The target is a NUDIX hydrolase from Bacteria candidate phyla, and the binder is a 93-residue minibinder.

Target sequence: MTSPYTVGAFGIVLNEKKQVLLVLRNDIPFRNLPGGQLEDKESPRDAVIREVKEETGLQVKIDRLVGVYAKNDKNDVVFLFTCSVISGELTLNAEAKDFCWSDFDTLPSNLKQTHRVRLQDFFYASNDQLIMRVQDSSLTK
Starting binder sequence, the first parent sequence: MSLEELIEEIEKDKGKSAKILKSKEYEEKKGNVRYKAKGKVYEFEGNYVLLIKFEREDKKKKIKNSLKVYLKLDKDGNPTGISLRSKKKKLKN

The two are predicted to dock like this:
């Protein structure tokens, strides 16, 4: 019997200027992409839509699946999507104390390193390429 | 057709009844650890499944971890269903 995997989904939410939404978390001193764990029987697509709404106030649609990242040493799988804003306004909440729209060539220094790698993967990949990567948690700051 | 039924067709027939539309591979070695990922898109009776196989082999600890991620895709390529299969194996010396 193996431990069950946890599954997360995160969104590269882009505005019309192609800037990415980053969230400054209340619980850690870093910015990250909006997202979180899948709920029971939830698809990765539905999870990222739900988590973006909960964490930011924005209603989004999925544009495409960008990548799938495995952390085999921690039994984690992470899905990464690009998303477009449908409606809503950025709303501070108990989980998020700030938001910024960032250009890809000037990502902030307090961006969580695992999310920086994923954004760089997205930025340098072609749009028709699915990114598949293994990340060990011991390699992150 | 459910994702579990699609998985059975993919696994049972060794891929003969399900058409492989795309495949890609990734491999990386860091020290004693080898990482592999391979993705294939299968089509069966108008249904699409993305299978991604992740493997992590640690030759010093003599452990191989593998994970199959099955994703049911809608017509736009978005994953609407997920199923995971994992395996941990000790390697012979």
């Amino acid at each position: 019997m193996t431990s069950p995997y946890t599954v997360g989904a995160f969104g590269i939410v882009l505005n019309e200027k192609k800037q990415v939404l980053l969230v400054l978390r209340n619980d850690i001193p870093f910015r990250n992409l909006p997202g979180g764990q899948l709920e029971d029987k939830e698809s990765p697509r539905d999870a990222v839509i739900r988590e973006v709404k909960e964490e930011t106030g924005l209603q989004v649609k999925i544009d495409r699946l960008v990548g799938v990242y495995a952390k085999n040493d921690k039994n984690d799988v992470v899905f990464l999507f690009t998303c477009s804003v449908i409606s809503g306004e950025l709303t501070l909440n108990a989980e998020a104390k700030d938001f910024c729209w960032s250009d890809f060539d000037t990502l902030p220094s307090n961006l969580k390193q695992t999310h920086r790698v994923r954004l760089q993967d997205f930025f340098y990949a072609s749009n028709d390429q699915l990114i598949m990567r293994v990340q060990d948690s011991s390699l992150t700051k | 057709m459910s994702l579990e039924e699609l998985i059975e067709e993919i696994e049972k027939d060794k891929g003969k009844s399900a058409k492989i539309l795309k495949s890609k591979e990734y491999e990386e070695k860091k020290g004693n650890v080898r990482y592999k990922a391979k993705g294939k898109v299968y089509e069966f009776e108008g249904n699409y499944v993305l299978l991604i196989k992740f493997e992590r082999e640690d030759k010093k600890k003599k452990i191989k971890n593998s994970l199959k991620v099955y994703l049911k895709l809608d017509k736009d390529g978005n994953p609407t269903g997920i199923s995971l299969r994992s395996k941990k194996k000790k390697l012979k010396n």

The structures and binding changes given here are computed, by a model that scores predicted interfaces; none has been measured.

Problem: P79 sits in a binder loop, where it rests against the target's L65 and F81. What does P79K do to the binder's predicted affinity for the target?

Solution: It lowers it, by a large margin. The model no longer settles on a reliable placement for the mutant, so there are no new contacts to read. A likely reason is that lysine brings a positive charge to a spot where proline was meeting two hydrophobic residues. The parent sequence stays as it was.

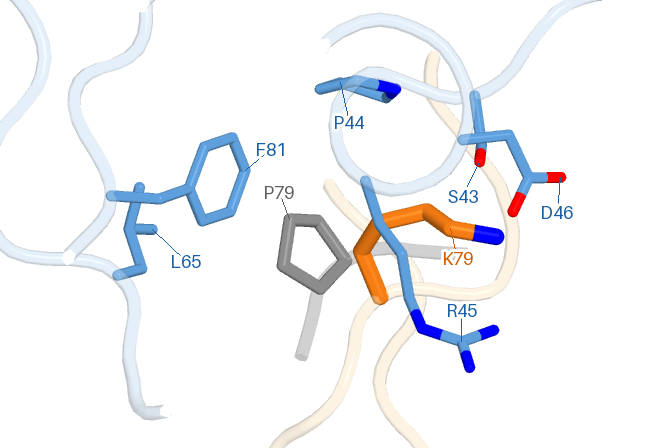
P79K, with the old side chain in gray, the new one in orange and target residues including P44, L65 and F81 in blue, the mutant being laid onto the earlier design's pose. The close-ups each come from a single predicted structure, whose polar contacts are dashed; the text goes by what most predictions agree on, which may be fewer bonds.

Problem: I52 and F54 are neighbors on the binder's fourth strand. I52 touches the target's V68 and M132; F54 touches V68, A70 and M132. A colleague thinks the double mutant I52M, F54I is predicted to bind the target more poorly than the parent sequence. Is that so?

Solution: Yes, your colleague is right, and the predicted loss is large. Again the model finds no placement it trusts. Both new side chains are still hydrophobic, so polarity is not the issue; the loss of the aromatic ring at 54 may be. The two mutations came together, so neither can be blamed alone. The parent sequence is unchanged.

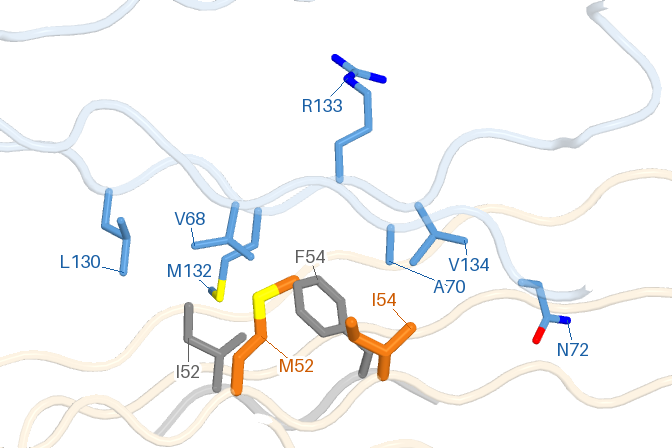
I52M and F54I, drawn with the target's V68, A70, M132 and nearby residues.

Problem: L67, on the fifth strand, rests against Y5 in a target loop, while P79 meets L65 and F81. Tell me whether L67F together with P79Y leaves the binder binding the target better or worse than the parent sequence, as predicted.

Solution: Worse, and by a wide margin. This mutant has no dependable predicted pose either. Both mutations put a large aromatic ring where a smaller side chain had been, so crowding is a reasonable suspicion, but the pair does not show which position matters more. The parent sequence carries on unaltered.

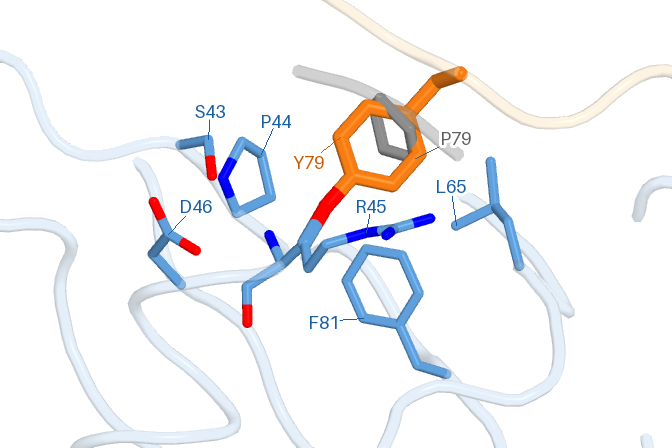
P79Y, drawn with the target's P44, L65, F81 and nearby residues.

Problem: L84 lies on the sixth strand and touches the target's Y5. What does L84V do to the binder's predicted affinity?

Solution: It raises it. V84 keeps the contact with Y5 and adds one with V77, a strand residue of the target. Elsewhere, the backbone of F54 now hydrogen-bonds to N72, and L67 reaches N72 and N75. Valine is smaller than leucine but just as hydrophobic in character, so it may simply fit better here. The mutant becomes the parent sequence, with V84 in place.

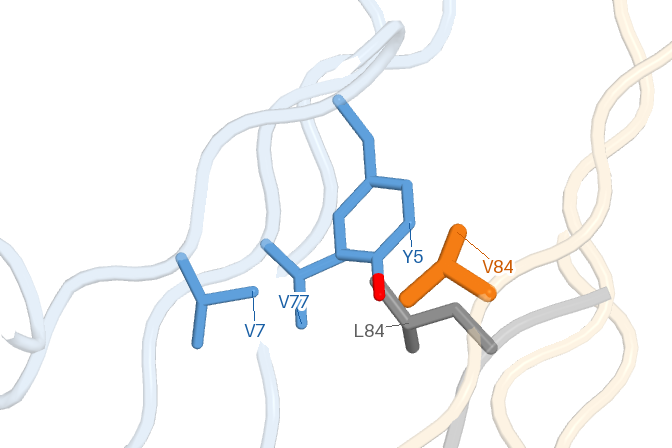
L84V, drawn with the target's Y5, V7 and V77.

Problem: Y26, in a binder loop, lies against the target's M132. A colleague thinks the Y26F variant is predicted to bind more poorly than the parent sequence. Do you agree?

Solution: No, predicted binding is comparable. F26 makes only slight contact with M132 and R133. The mutation removes a hydroxyl and keeps the ring, and since that hydroxyl had no hydrogen bond to the target in this parent, there was probably little to lose. Y26 is retained.

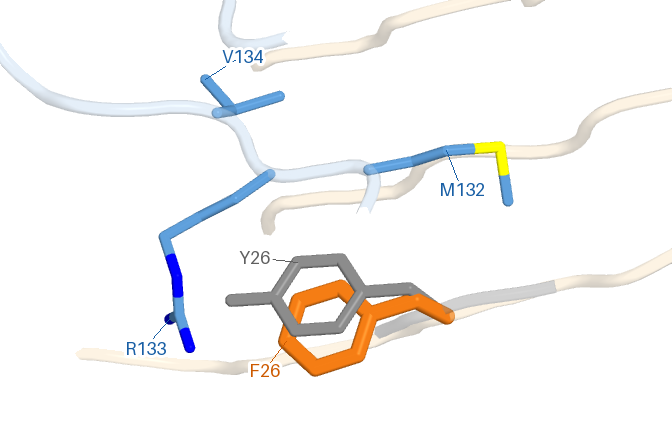
Y26F, drawn with the target's M132, R133 and V134.

Problem: A37, on the third strand, touches M132, and L67 now touches N72 and N75. Tell me whether the double mutant A37L, L67F is predicted to bind the target better or worse than the parent sequence.

Solution: Much worse. L37 reaches both M132 and R133, and F67 touches Y5, N75 and V77, yet the whole pose shifts. Y35 loses its hydrogen bond and contact with D136, and E28 loses its salt bridge with R133. Both new side chains are larger than the old ones, which may force the shift, though the pair leaves open which one does so. The parent sequence stays.

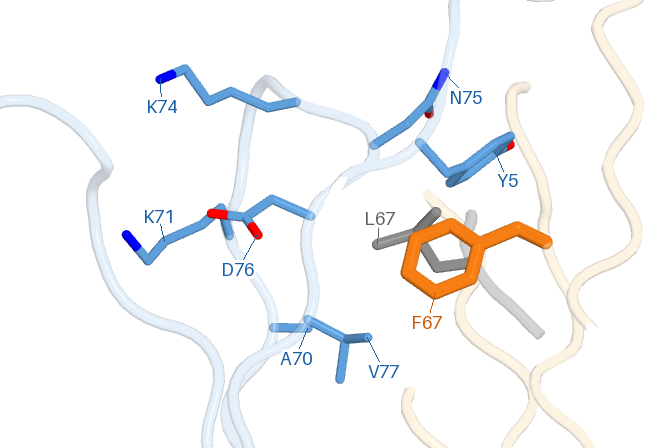
L67F, drawn with the target's Y5, N75, V77 and nearby residues.

Problem: Take position 67 by itself. L67 touches N72 and N75. What does L67Y do to the predicted affinity?

Solution: It lowers it greatly. On paper the contacts look richer: the side chain of Y67 hydrogen-bonds to the target's backbone at K71, N75 and D76, and it also touches N72, N75 and V77. The only contact lost elsewhere is between N78 and the target's R45. These contacts do not explain the fall. Tyrosine's greater bulk is a possible cause, but only a guess. L67 remains.

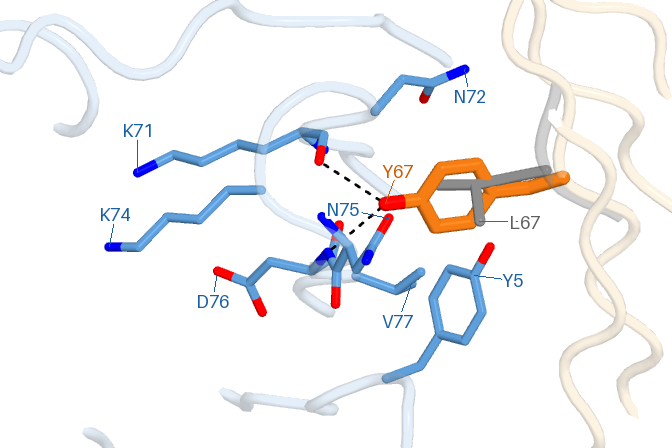
L67Y, drawn with the target's N72, N75, V77 and nearby residues.

Problem: A37 touches M132, a strand residue of the target. Is it true, as a colleague thinks, that the A37S variant is predicted to bind more poorly than the parent sequence?

Solution: No, the two are predicted to bind about equally. S37 still touches M132, and its side chain gains a hydrogen bond to that residue's backbone. Serine is nearly as small as alanine, which probably explains why it is tolerated; the added hydrogen bond brings no predicted benefit. A37 is kept.

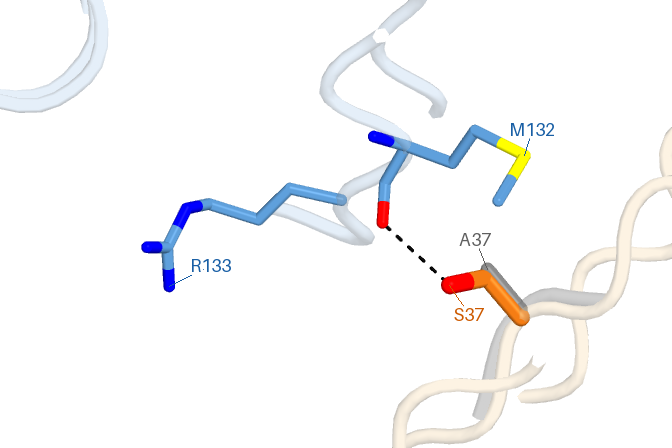
A37S, drawn with the target's M132 and R133.

Problem: E55, on the fourth strand, lies at the edge of the interface, with only slight contact to N72 and V134. Tell me whether E55A makes predicted binding better or worse than that of the parent sequence.

Solution: Neither; it looks about equal. A55 makes the same slight contacts. Farther away, R85 picks up a contact with T2 while N78 loses one with R45. The glutamate's charge had no partner on the target, so removing it probably costs little. The parent sequence does not change.

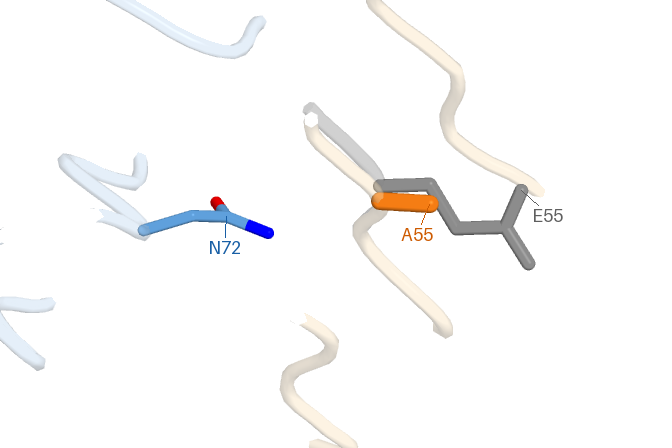
E55A, drawn with the target's N72.

Problem: A37 touches M132, and L67 touches N72 and N75. What does the double mutant A37G, L67V do to the predicted affinity?

Solution: It lowers it, though less drastically than the larger residues tried at these positions. G37 has only slight contact with M132, and V67 touches Y5 instead of the two asparagines. K22 gains a salt bridge with D128 and a backbone hydrogen bond with L130, but this does not make up the difference. Both mutations trim hydrophobic surface, a likely cause, though their shares cannot be separated. The parent sequence stands.

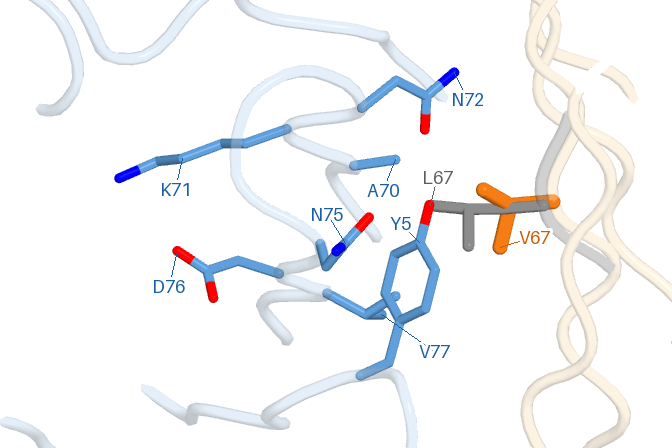
L67V, drawn with the target's Y5, N72, N75, V77 and nearby residues.

Problem: Y35, on the third strand, touches V134 and D136 and hydrogen-bonds to D136, an acidic residue in a target loop. A colleague thinks Y35K is predicted to bind more poorly than the parent sequence. What is your opinion?

Solution: No, it is predicted to bind more strongly. K35 still touches V134 and now forms a salt bridge with D136. K22 also gains a salt bridge, with D128, while E28 loses its own with R133 and F54 loses contact with M132. Opposite charges meeting at D136 are the likely reason. This mutant is the new parent sequence, carrying K35 and V84.

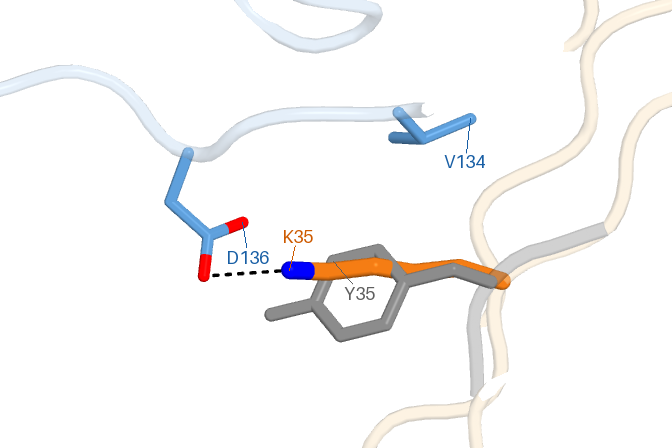
Y35K, drawn with the target's V134 and D136.

Problem: K36 has slight contact with V134, and E55 has slight contact with N72 and V134. Tell me whether the double mutant K36I, E55D is predicted to bind better or worse than the parent sequence.

Solution: Neither; there is no meaningful difference. I36 and D55 keep the same faint contacts as the residues they replace, and K22 loses its packing against D128. Side chains that hardly meet the target probably have little influence, whatever their chemistry. The parent sequence holds.

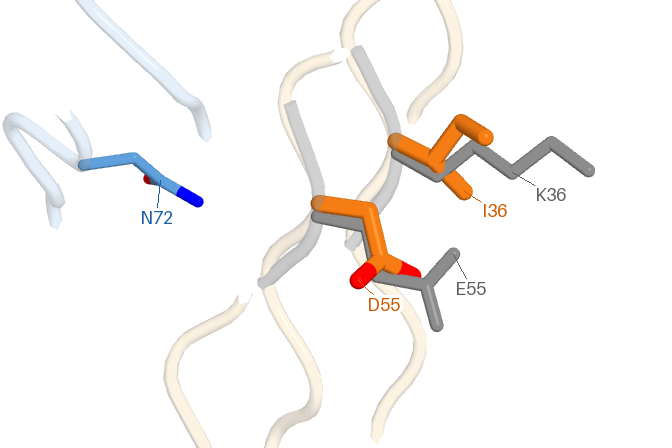
K36I and E55D, drawn with the target's N72.

Problem: S23, on the first strand, makes only slight contact with L130 and M132. Y26 touches M132, R133 and V134, and its side chain hydrogen-bonds to the backbone of V134. What does the double mutant S23F, Y26V do to the predicted affinity?

Solution: It raises it. F23 now lies firmly against L130 and M132. V26 gives up the tyrosine's hydrogen bond but pairs backbone to backbone with M132, still touching M132 and R133. Between them, K24 gains a backbone hydrogen bond with L130 and contacts with Q129 and I131. The added hydrophobic surface at 23 plausibly helps, but the mutations were not tested apart. Both enter the parent sequence, alongside K35 and V84.

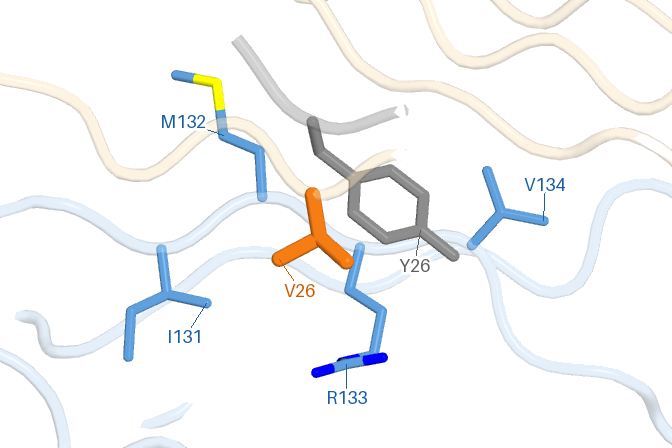
Y26V, drawn with the target's I131, M132, R133 and V134.

Problem: F54 touches V68, A70, M132, R133 and V134, and its backbone hydrogen-bonds to N72. R56, on the same strand, touches N72 and forms a salt bridge with D136. A colleague expects the double mutant F54L, R56S to be predicted a poorer binder than the parent sequence. Is that right?

Solution: Yes, your colleague is right. L54 touches only A70 and V134. S56 still touches N72, with a side-chain hydrogen bond to its backbone, but the salt bridge with D136 is gone. The mutant gives up both an aromatic surface and a charge pair, either of which could account for the loss. The parent sequence keeps F54 and R56.

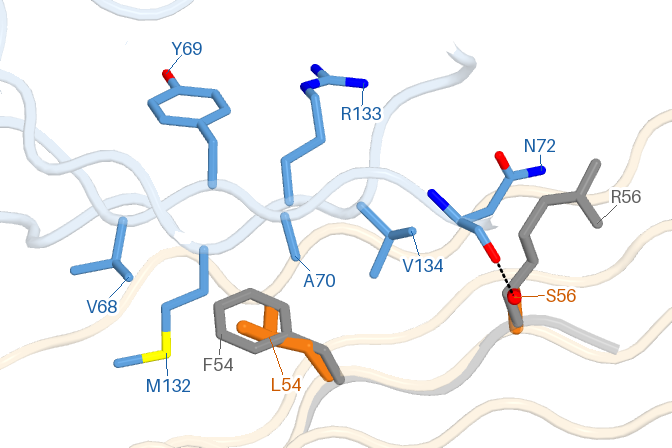
F54L and R56S, drawn with the target's V68, A70, N72, M132 and nearby residues.

Problem: A37 touches M132. Tell me whether A37E leaves the binder with better or worse predicted binding than the parent sequence.

Solution: Worse, by a large margin. E37 touches M132 and R133, and its side chain hydrogen-bonds to the backbone of R133. Meanwhile K22 loses its salt bridge with D128 and its backbone hydrogen bond with L130, and F23 loses contact with M132. A larger, charged side chain is probably a poor match for a place where alanine sat against methionine. A37 stays.

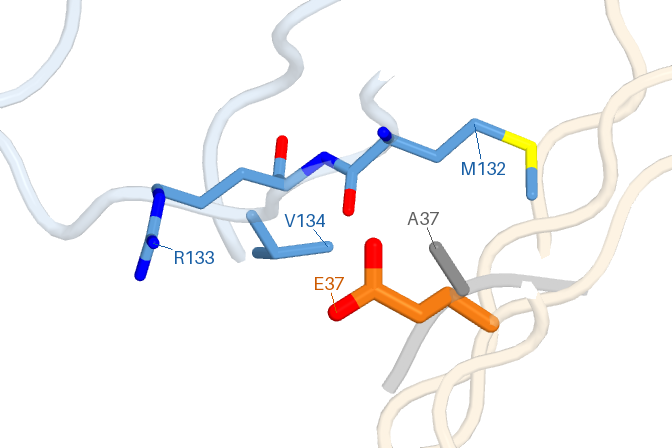
A37E, drawn with the target's M132, R133 and V134.

Problem: E28, on the second strand, forms a salt bridge with R133. What does E28Y do to the predicted affinity?

Solution: Nothing meaningful; predicted affinity holds steady. Y28 has no lasting contact with the target, so the salt bridge disappears without replacement. The inference is that this charge pair contributes little to the predicted binding. E28 is retained.

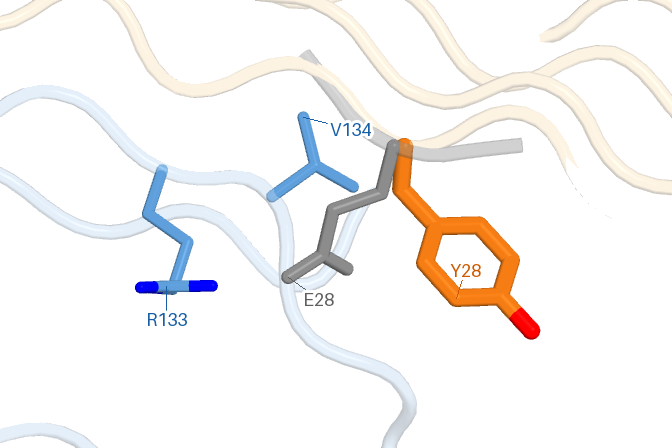
E28Y, drawn with the target's R133 and V134.

Problem: E25, on the first strand, has slight contact with M132, and E28 has its salt bridge with R133. Is a colleague right to think that the double mutant E25A, E28Q is predicted to bind more poorly than the parent sequence?

Solution: Yes, and the predicted drop is large. The model gives no trustworthy pose. The contacts do not explain this: E25 hardly met the target, and E28Y lost the same salt bridge at no predicted cost. The cause may lie in E25A, in E28Q or in the pair. The parent sequence is left as it was.

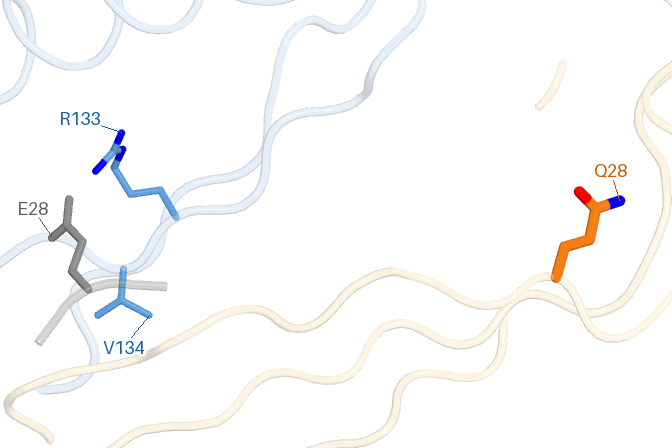
E28Q, drawn with the target's R133 and V134, the mutant being laid onto the earlier design's pose.

The best design overall is therefore the parent sequence that carries S23F, Y26V, Y35K and L84V. It is predicted to bind far better than the starting binder, with a confidently modelled interface.

Final binder sequence: MSLEELIEEIEKDKGKSAKILKFKEVEEKKGNVRKKAKGKVYEFEGNYVLLIKFEREDKKKKIKNSLKVYLKLDKDGNPTGISVRSKKKKLKN

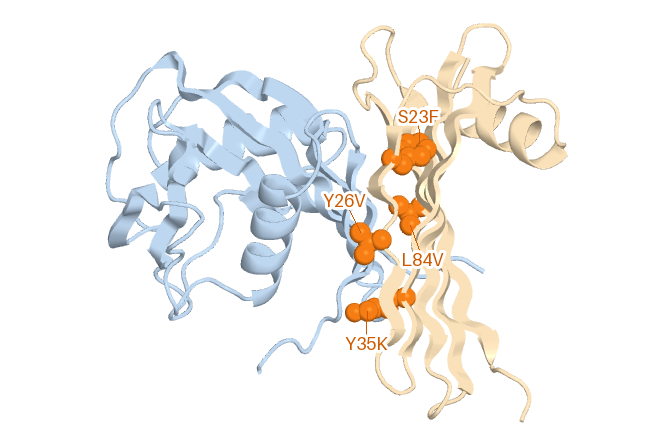
The whole final complex, with the target in pale blue, the binder in pale orange and the side chains that differ from the start as orange spheres.

What does this target want from a binder? The predictions favor a hydrophobic center with charges placed around it. At the center, I52 and F54 lie against V68 and M132, with F54 also reaching A70, R133 and V134. Both mutants that replaced F54 with a smaller aliphatic residue are predicted to do worse, but each carried a second mutation, so the case for an aromatic ring there is strong without being settled. F23 adds hydrophobic contact with L130 and M132, and V26 pairs with M132 through its backbone; these two are favored as a pair.

Position 37 wants a small side chain against M132. Alanine and serine are predicted to be equivalent, glutamate alone is much worse, and leucine and glycine appear only in losing pairs. Position 67 favors leucine: tyrosine alone is much worse, while phenylalanine and valine also fail in company. Valine suits position 84, beside Y5 and V77. Proline is the safe choice at 79, near L65, since lysine alone is strongly disfavored and tyrosine fails alongside L67F.

The acidic loop residues call for positive charge. K35 meets D136 and is favored over tyrosine; R56 meets D136 too, and K22 meets D128, though neither has been tested alone. Not every charge pair matters, as E28Y shows, yet E28 and E25 should not be changed together to glutamine and alanine. Positions 36 and 55 tolerate the changes tried.

Above all, the predictions warn against judging a mutation by its contacts alone. L67Y and A37E both gain hydrogen bonds to the target and are still predicted to bind far worse.